# Side-chain swaps in a minibinder for a Thermotoga regulator

The target is a heavy metal resistance transcriptional regulator from Thermotoga, or possibly one domain of it.

Target sequence: MKLHELFHILSNETRLKILTLLLEKEMCVCQILASIGTTQPNISQHLHVLKNHGIVKSRREDSFVYYSIDERFLEKYPFLITILERARKEYGVKAVNSCSLQNLSNKE

Starting binder: SRREREMTEAVREAYRIAGLPEFGDRLLRELRKEPDLSLEALKAFARFSATIFGNTPAGRHLRRALAAQ

Structure prediction before any mutation:
């Protein structure tokens, strides 16, 4: 992936917020939704983009899919770790560690 | 090139405005080590930075610089 393609993919507020959450730990879609407060189709679309470009990876456990940052991506672009840590501070998004039906107000 | 230097300085100035001059300088040094660096890559980095800074003075500075290119 070329640098301009990388930065183009990262030039999206929702995708950056997702990545700042995943810096801390892997999360399922419902935890990401609860932390950011946007719609589930929007989150799923952004996760597919990030996965297709090798930025995040997923694993299935029962009926849930968990996302994490692909360690190979950070090994290739280690300078992004410090940028993403700064983005976490700038956005101030806090991880919600549990999935609650109260926090799953959007359907999809 | 001149446009590359102008974009680099716009990015540096935006990080200075944001209160992150050492961080911005370090990132620009690391970016310059990349063999596929170009004006297109610098503009993409500027858009990326503007997304982080949003509607702050630093973000507006970057968006103005991008519009002038």

All structures and effects on binding described here are computer predictions, with nothing measured in the lab.

## L20->K

The binder's L20 sits in a loop and just grazes target R86. What happens when it becomes lysine?

Prediction: The swap is expected to be damaging. K20 rests against target R86, bringing positive charges close together, so repulsion is the likely cost. The starting sequence remains the working design.

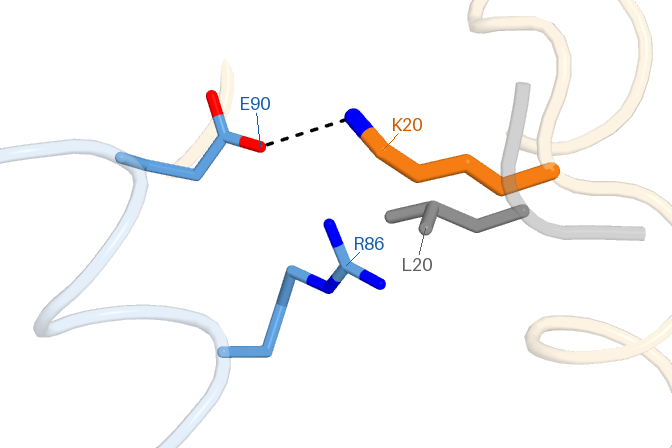
L20->K near target R86 and E90, with the old side chain in gray, the new one in orange and target residues in blue. In every panel, a dashed line is a polar contact in that particular model; the text follows the consensus of the predictions, so the two can differ.

## L20->H

How does histidine fare in place of the same loop leucine, with its light touch on target R86?

Prediction: This is also modelled as damaging. H20 only brushes R86, and binder T51 loses contact with target E13. Histidine is mostly uncharged, so losing a nonpolar side chain may matter here as well as charge.

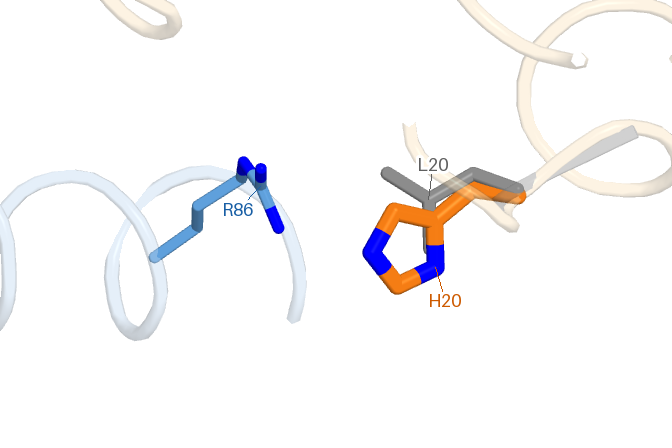
L20->H beside target R86, with the old binder laid onto the new pose.

## I52->Y

In the binder's third helix, I52 nestles against target I83 and A87. What does a tyrosine do there?

Prediction: The computed effect is severely damaging. Y52 leaves both partners for target E90. Its binder neighbor T51 loses target N12 and L16, along with a backbone hydrogen bond to Y91. The ring is probably too bulky for the space isoleucine fills.

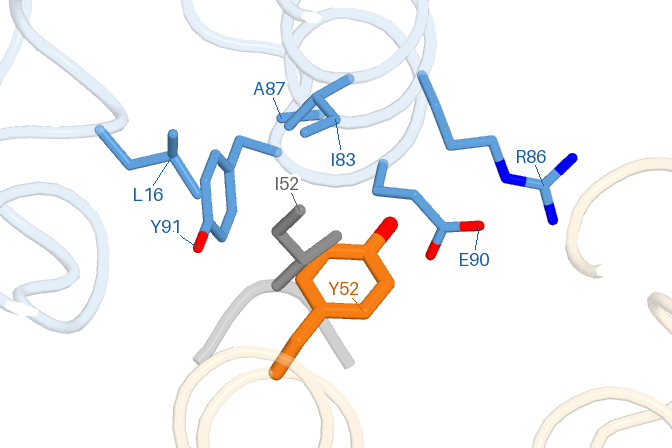
I52->Y among target L16, I83, A87, E90 and Y91.

## V11->I + F23->E

Binder V11, in the first helix, has no steady target contact, while F23, in the second, lies against target T82 and I83. What comes of enlarging the former and making the latter acidic?

Prediction: The pair is predicted to be advantageous and becomes the working design. I11 still has no steady partner, and E23 keeps T82 but gives up I83. Binder R26, E34 and F53 pick up target F79, K2 and I83, respectively. Glutamate may suit a spot near the target's positive R86, though neither swap is tested alone.

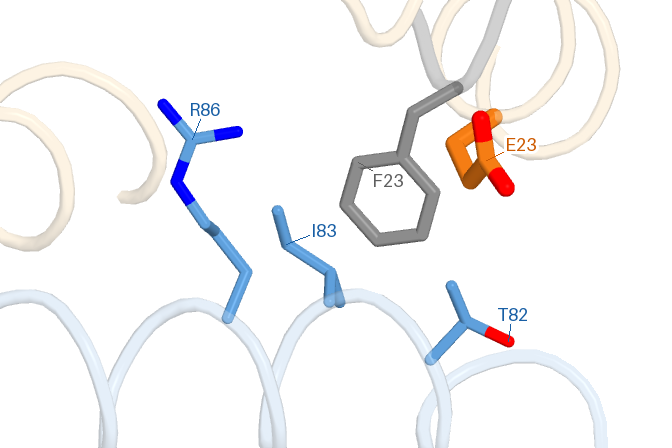
F23->E with target T82, I83 and R86.

## E30->V

E30, on the binder's second helix, leans on the ring of target F79. Does a nonpolar valine make a difference?

Prediction: Valine is tolerated, leaving predicted binding about the same. V30 still touches F79, and contact gains elsewhere come with losses, suggesting the charge here is not essential. The working design keeps E30.

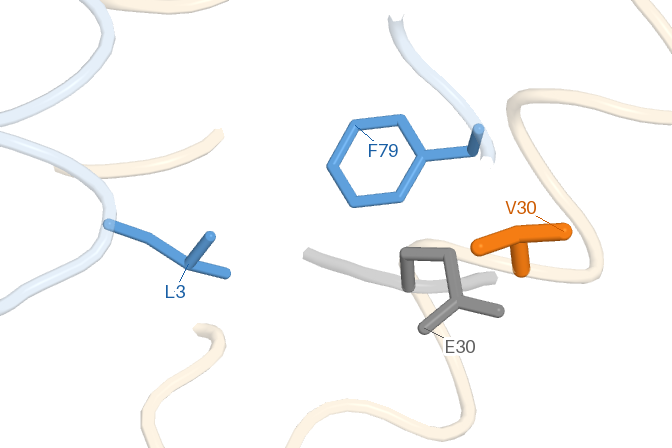
E30->V with target L3 and F79.

## E30->L + F53->M

This variant puts leucine at binder E30, beside target F79, and methionine at third-helix F53, which touches target I83. How does the combination do?

Prediction: It comes out as strongly damaging. L30 holds on to F79, but M53 has no lasting target contact. Since valine is tolerated at position 30, the missing aromatic ring is a reasonable suspect, although leucine could contribute too.

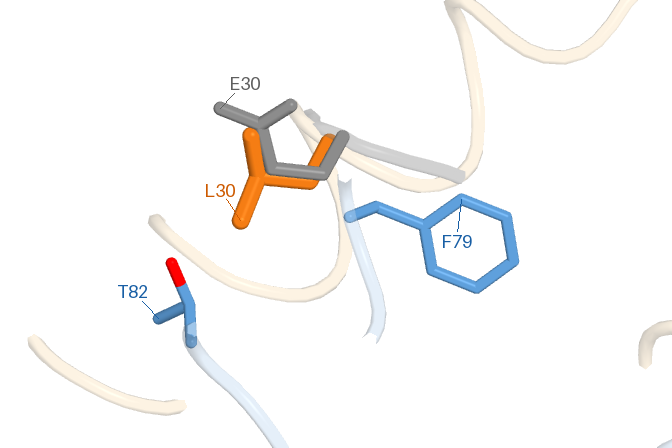
E30->L near target F79 and T82, with the old binder superimposed on the new pose.

## E23->S + T51->I

Binder E23 touches target T82. T51, in the third helix, lies along target S11, N12, E13 and L16, and its backbone hydrogen-bonds to Y91. What if they become serine and isoleucine?

Prediction: Together they are computed to be damaging. S23 touches target I83 instead of T82, and binder F53 loses I83. I51 keeps all of threonine's partners, so the contacts offer no clear culprit.

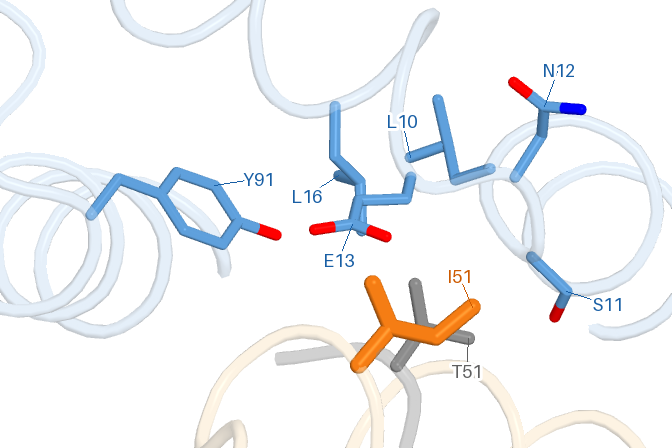
T51->I alongside target S11, N12, E13, L16 and Y91.

## R26->W + R47->K

The binder's second-helix R26 contacts target F79, and its third-helix R47 skims target S11. What follows from tryptophan at the first and lysine at the second?

Prediction: A damaging result is expected. W26 spreads over target Y77, P78 and F79, while K47 still only skims S11. However, binder L27 and E30 both lose F79, and L27 also loses target I83. The large ring may win its contacts at its neighbors' expense.

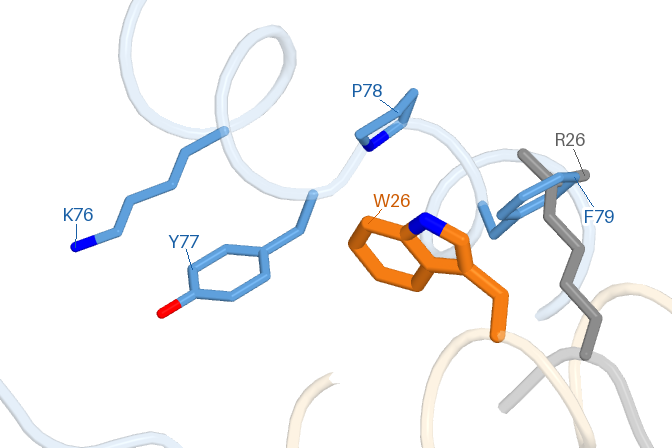
R26->W next to target K76, Y77, P78 and F79.

## E23->L + A44->Q

Binder E23 rests on target T82, and the small third-helix A44 barely reaches target H4, F7 and S11. How do leucine and glutamine compare?

Prediction: This variant is modelled as damaging. Q44 settles against H4, and L23 trades T82 for target I83. Binder R26 and E30 come away from target F79, and binder L27 from I83. A looser second helix could explain the result, but either swap might be responsible.

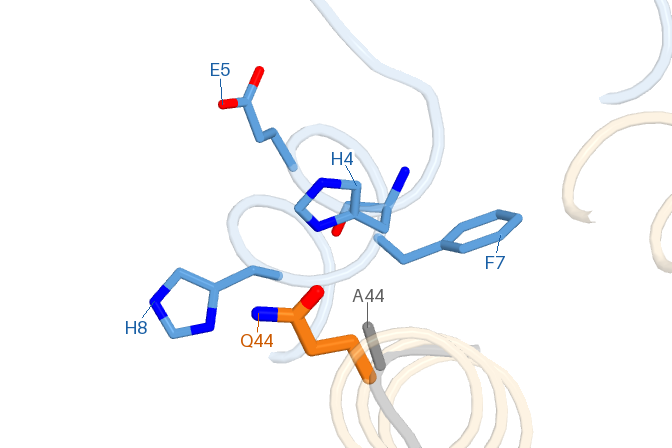
A44->Q with target H4, E5, F7 and H8.

## L20->V

In the working design, loop residue L20 now sits against target R86. What does the shorter valine change?

Prediction: The swap is predicted to be tolerated and essentially neutral, and it is not carried forward. V20 maintains the R86 contact. Set beside lysine and histidine, both tried in the starting design, this suggests a preference for nonpolar side chains with some freedom in size.

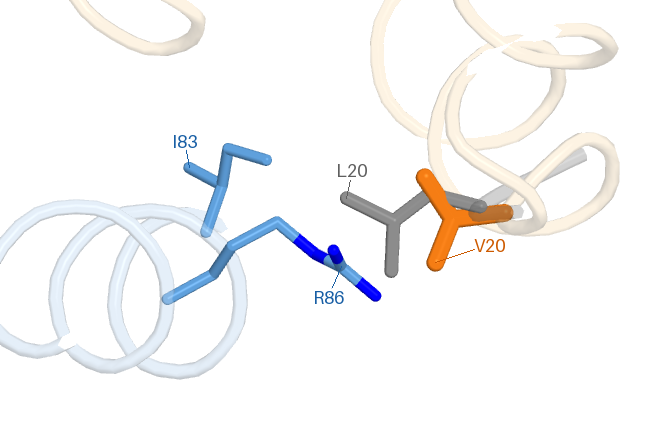
L20->V beside target I83 and R86.

## F48->M

F48, in the binder's third helix, meets the nonpolar target residues F7, L10 and I83, and its backbone hydrogen-bonds to S11. How does this patch respond to methionine?

Prediction: Methionine is expected to be advantageous, and it enters the working design. M48 preserves all those contacts. Elsewhere, binder E23 forms a salt bridge with target R86, and binder L27 and L31 gain target T82 and F7, respectively. Some contacts lapse, including a hydrogen bond from the backbone of binder A18 to R86. A flexible chain may fill the patch while letting the surrounding helices settle better than a rigid ring does.

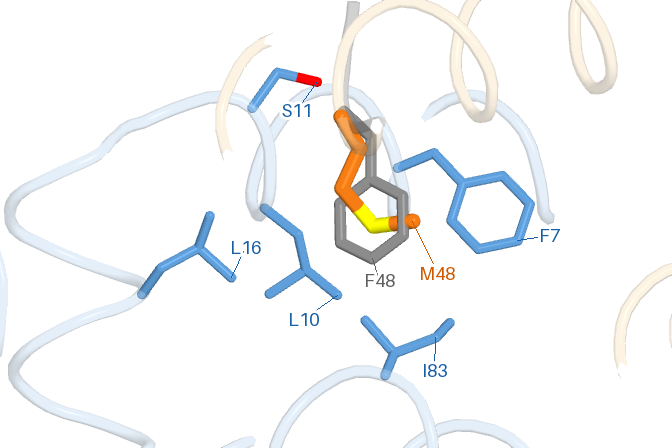
F48->M among target F7, L10, S11, L16 and I83.

## L31->F + I52->Y

On the binder's second helix, L31 touches target F7 and F79. Binder I52 now contacts target L16, R86, A87 and E90. What happens when both turn aromatic?

Prediction: The pair is computed to be severely damaging. No reliable bound arrangement emerges, so there are no new contacts to interpret. The result agrees with the earlier I52->Y variant and says little about F31 itself.

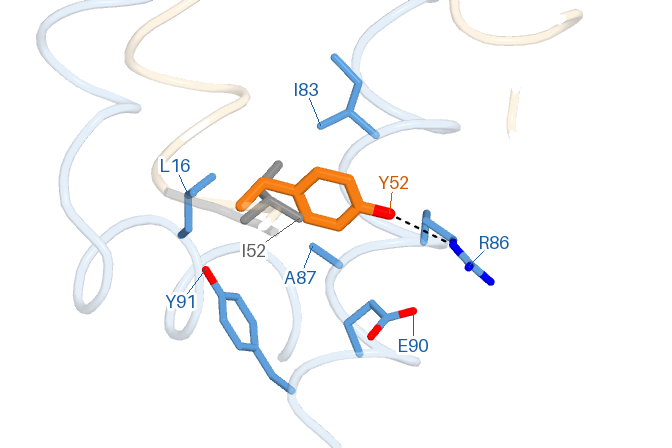
I52->Y with target L16, R86, A87 and E90.

## L37->I + T51->N

Binder loop residue L37 lightly touches target L3. Binder T51 sits against target N12, E13 and L16, with its backbone bonded to Y91. Where do isoleucine and asparagine lead?

Prediction: The modelled outcome is highly damaging, and the binder shifts on the target. I37 has no steady contact. N51 keeps E13 and hydrogen-bonds to the backbone of target S11, but loses threonine's other partners. The salt bridge from binder E23 to target R86 also breaks. The new hydrogen bond seems a poor exchange for the original fit, though the swaps' effects cannot be separated.

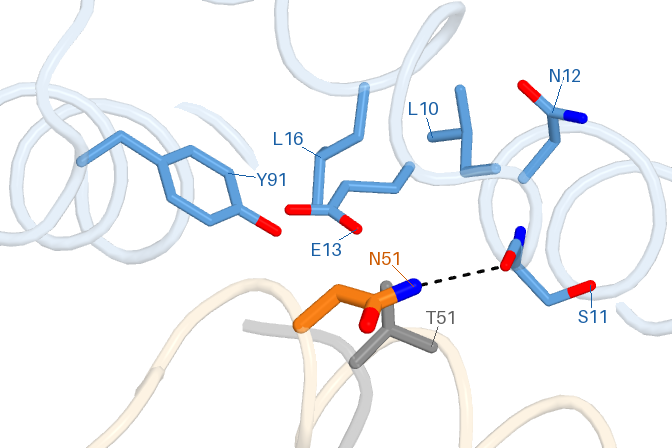
T51->N near target S11, N12, E13, L16 and Y91.

## A44->S

Binder A44 now tucks against target H4 and F7. What does adding a hydroxyl group do?

Prediction: Serine is predicted to be damaging. S44 hydrogen-bonds to the backbone of target H4, but alanine's snug contacts disappear, as does the salt bridge between binder E23 and target R86. This short polar side chain apparently gains its bond at the cost of packing.

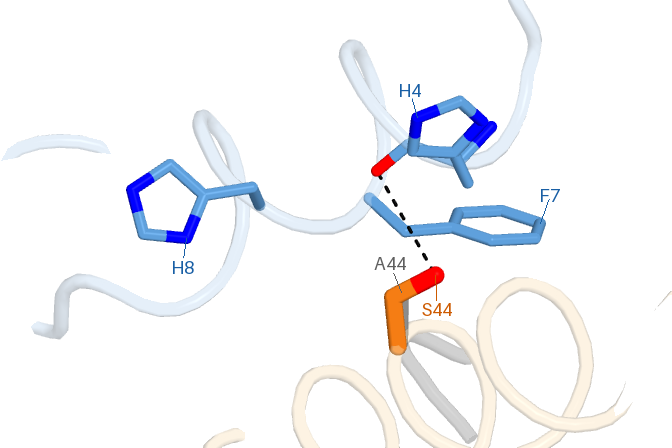
A44->S facing target H4, F7 and H8.

## A44->F + I52->L

Here binder A44, against target H4 and F7, becomes phenylalanine. Binder I52, against target L16, R86, A87 and E90, becomes its isomer leucine. How do these nonpolar swaps fare?

Prediction: They are expected to be very damaging. F44 touches target F7 and H8 but loses H4. L52 keeps L16 and A87 and reaches target L84, leaving R86 and E90. Extra bulk at 44, altered branching at 52 or both may seat the third helix less well.

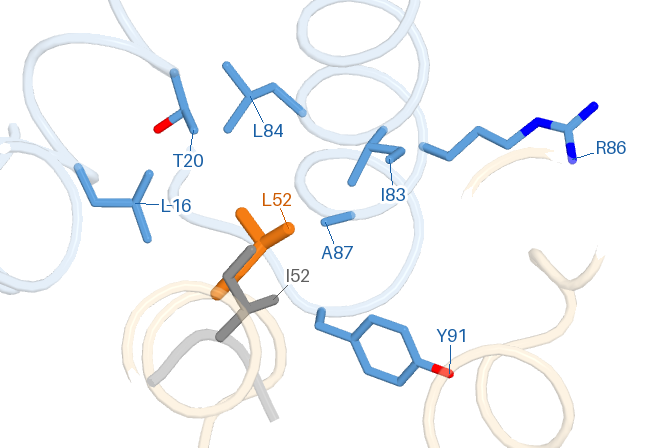
I52->L among target L16, L84, R86 and A87.

## E34->Y + A44->E

The binder's loop residue E34 lies against target L3, Y77 and F79, and its A44 against target H4 and F7. What results from tyrosine in the loop and glutamate in the helix?

Prediction: The combination is modelled as advantageous and becomes the working design. Y34 retains the old contacts and adds a hydrogen bond to the backbone of target K76. E44 keeps H4 and F7 while touching and hydrogen-bonding to target H8. Binder L37 and F53 also gain target L3 and R86, respectively. Each new side chain adds a polar bond without sacrificing packing, a plausible source of the gain, but their separate shares are unknown.

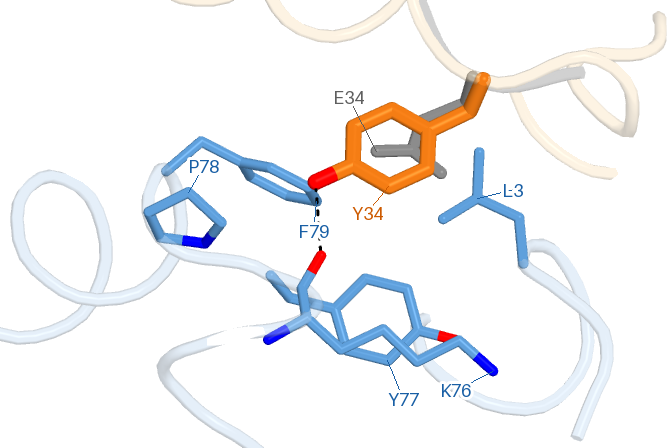
E34->Y with target L3, K76, Y77 and F79.

## E23->L + A41->V

Binder E23 touches target T82 and forms the salt bridge with R86, while third-helix A41 contacts target L3 and H4. What is the effect of leucine and valine in their places?

Prediction: The computed effect is damaging, so the working design stands. V41 adds target F7, but binder L37 loses target L3 and binder E40 loses its hydrogen bond to H4. L23 keeps T82 but cannot form a salt bridge. Lost charge pairing and crowding around position 41 are both plausible causes.

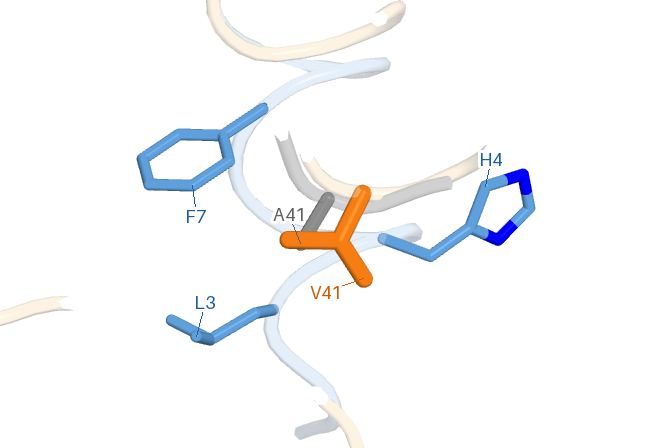
A41->V beside target L3, H4 and F7.

## The design with V11->I + F23->E + E34->Y + A44->E + F48->M

The best design in the series carries these swaps. It is predicted to bind far better than the start, and its interface is modelled with confidence.

Final binder: SRREREMTEAIREAYRIAGLPEEGDRLLRELRKYPDLSLEALKEFARMSATIFGNTPAGRHLRRALAAQ

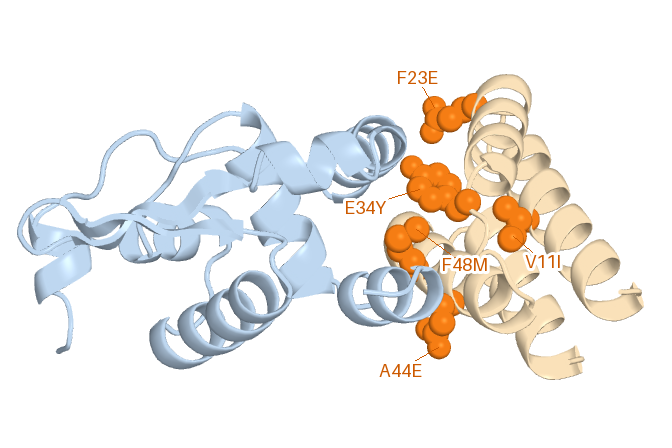
The whole final complex, with the target in pale blue, the binder in pale orange and side chains that differ from the start as orange spheres.

## What this target wants from a binder

The predictions favor a nonpolar center, with binder L27, L31, F45 and M48 covering target F7, L10, F79 and I83. Flexible methionine is preferred over phenylalanine at 48, the only gain traced to a single swap. Nearby, they favor keeping the compact, branched T51 and I52 against target L16 and its neighbors, along with the binder's aromatic F53. Every variant that changes one of these three fares worse, although only tyrosine at 52 is tested alone.

Around that center, the favored side chains combine packing with a polar bond: binder E23 with target R86, binder Y34 with the backbone of target K76, and binder E44 with target H8. Each arrives in a paired swap, so its individual value is less certain. Binder position 20 accepts leucine or valine, and position 30 glutamate or valine.

On the binder, the predictions argue against lysine or histidine at 20, tyrosine at 52 and serine at 44. More tentatively, they disfavor giving up E23 or adding bulk at 26 or 41. Across these variants, a new contact often comes with losses nearby, so a swap is best judged by the whole interface it leaves behind.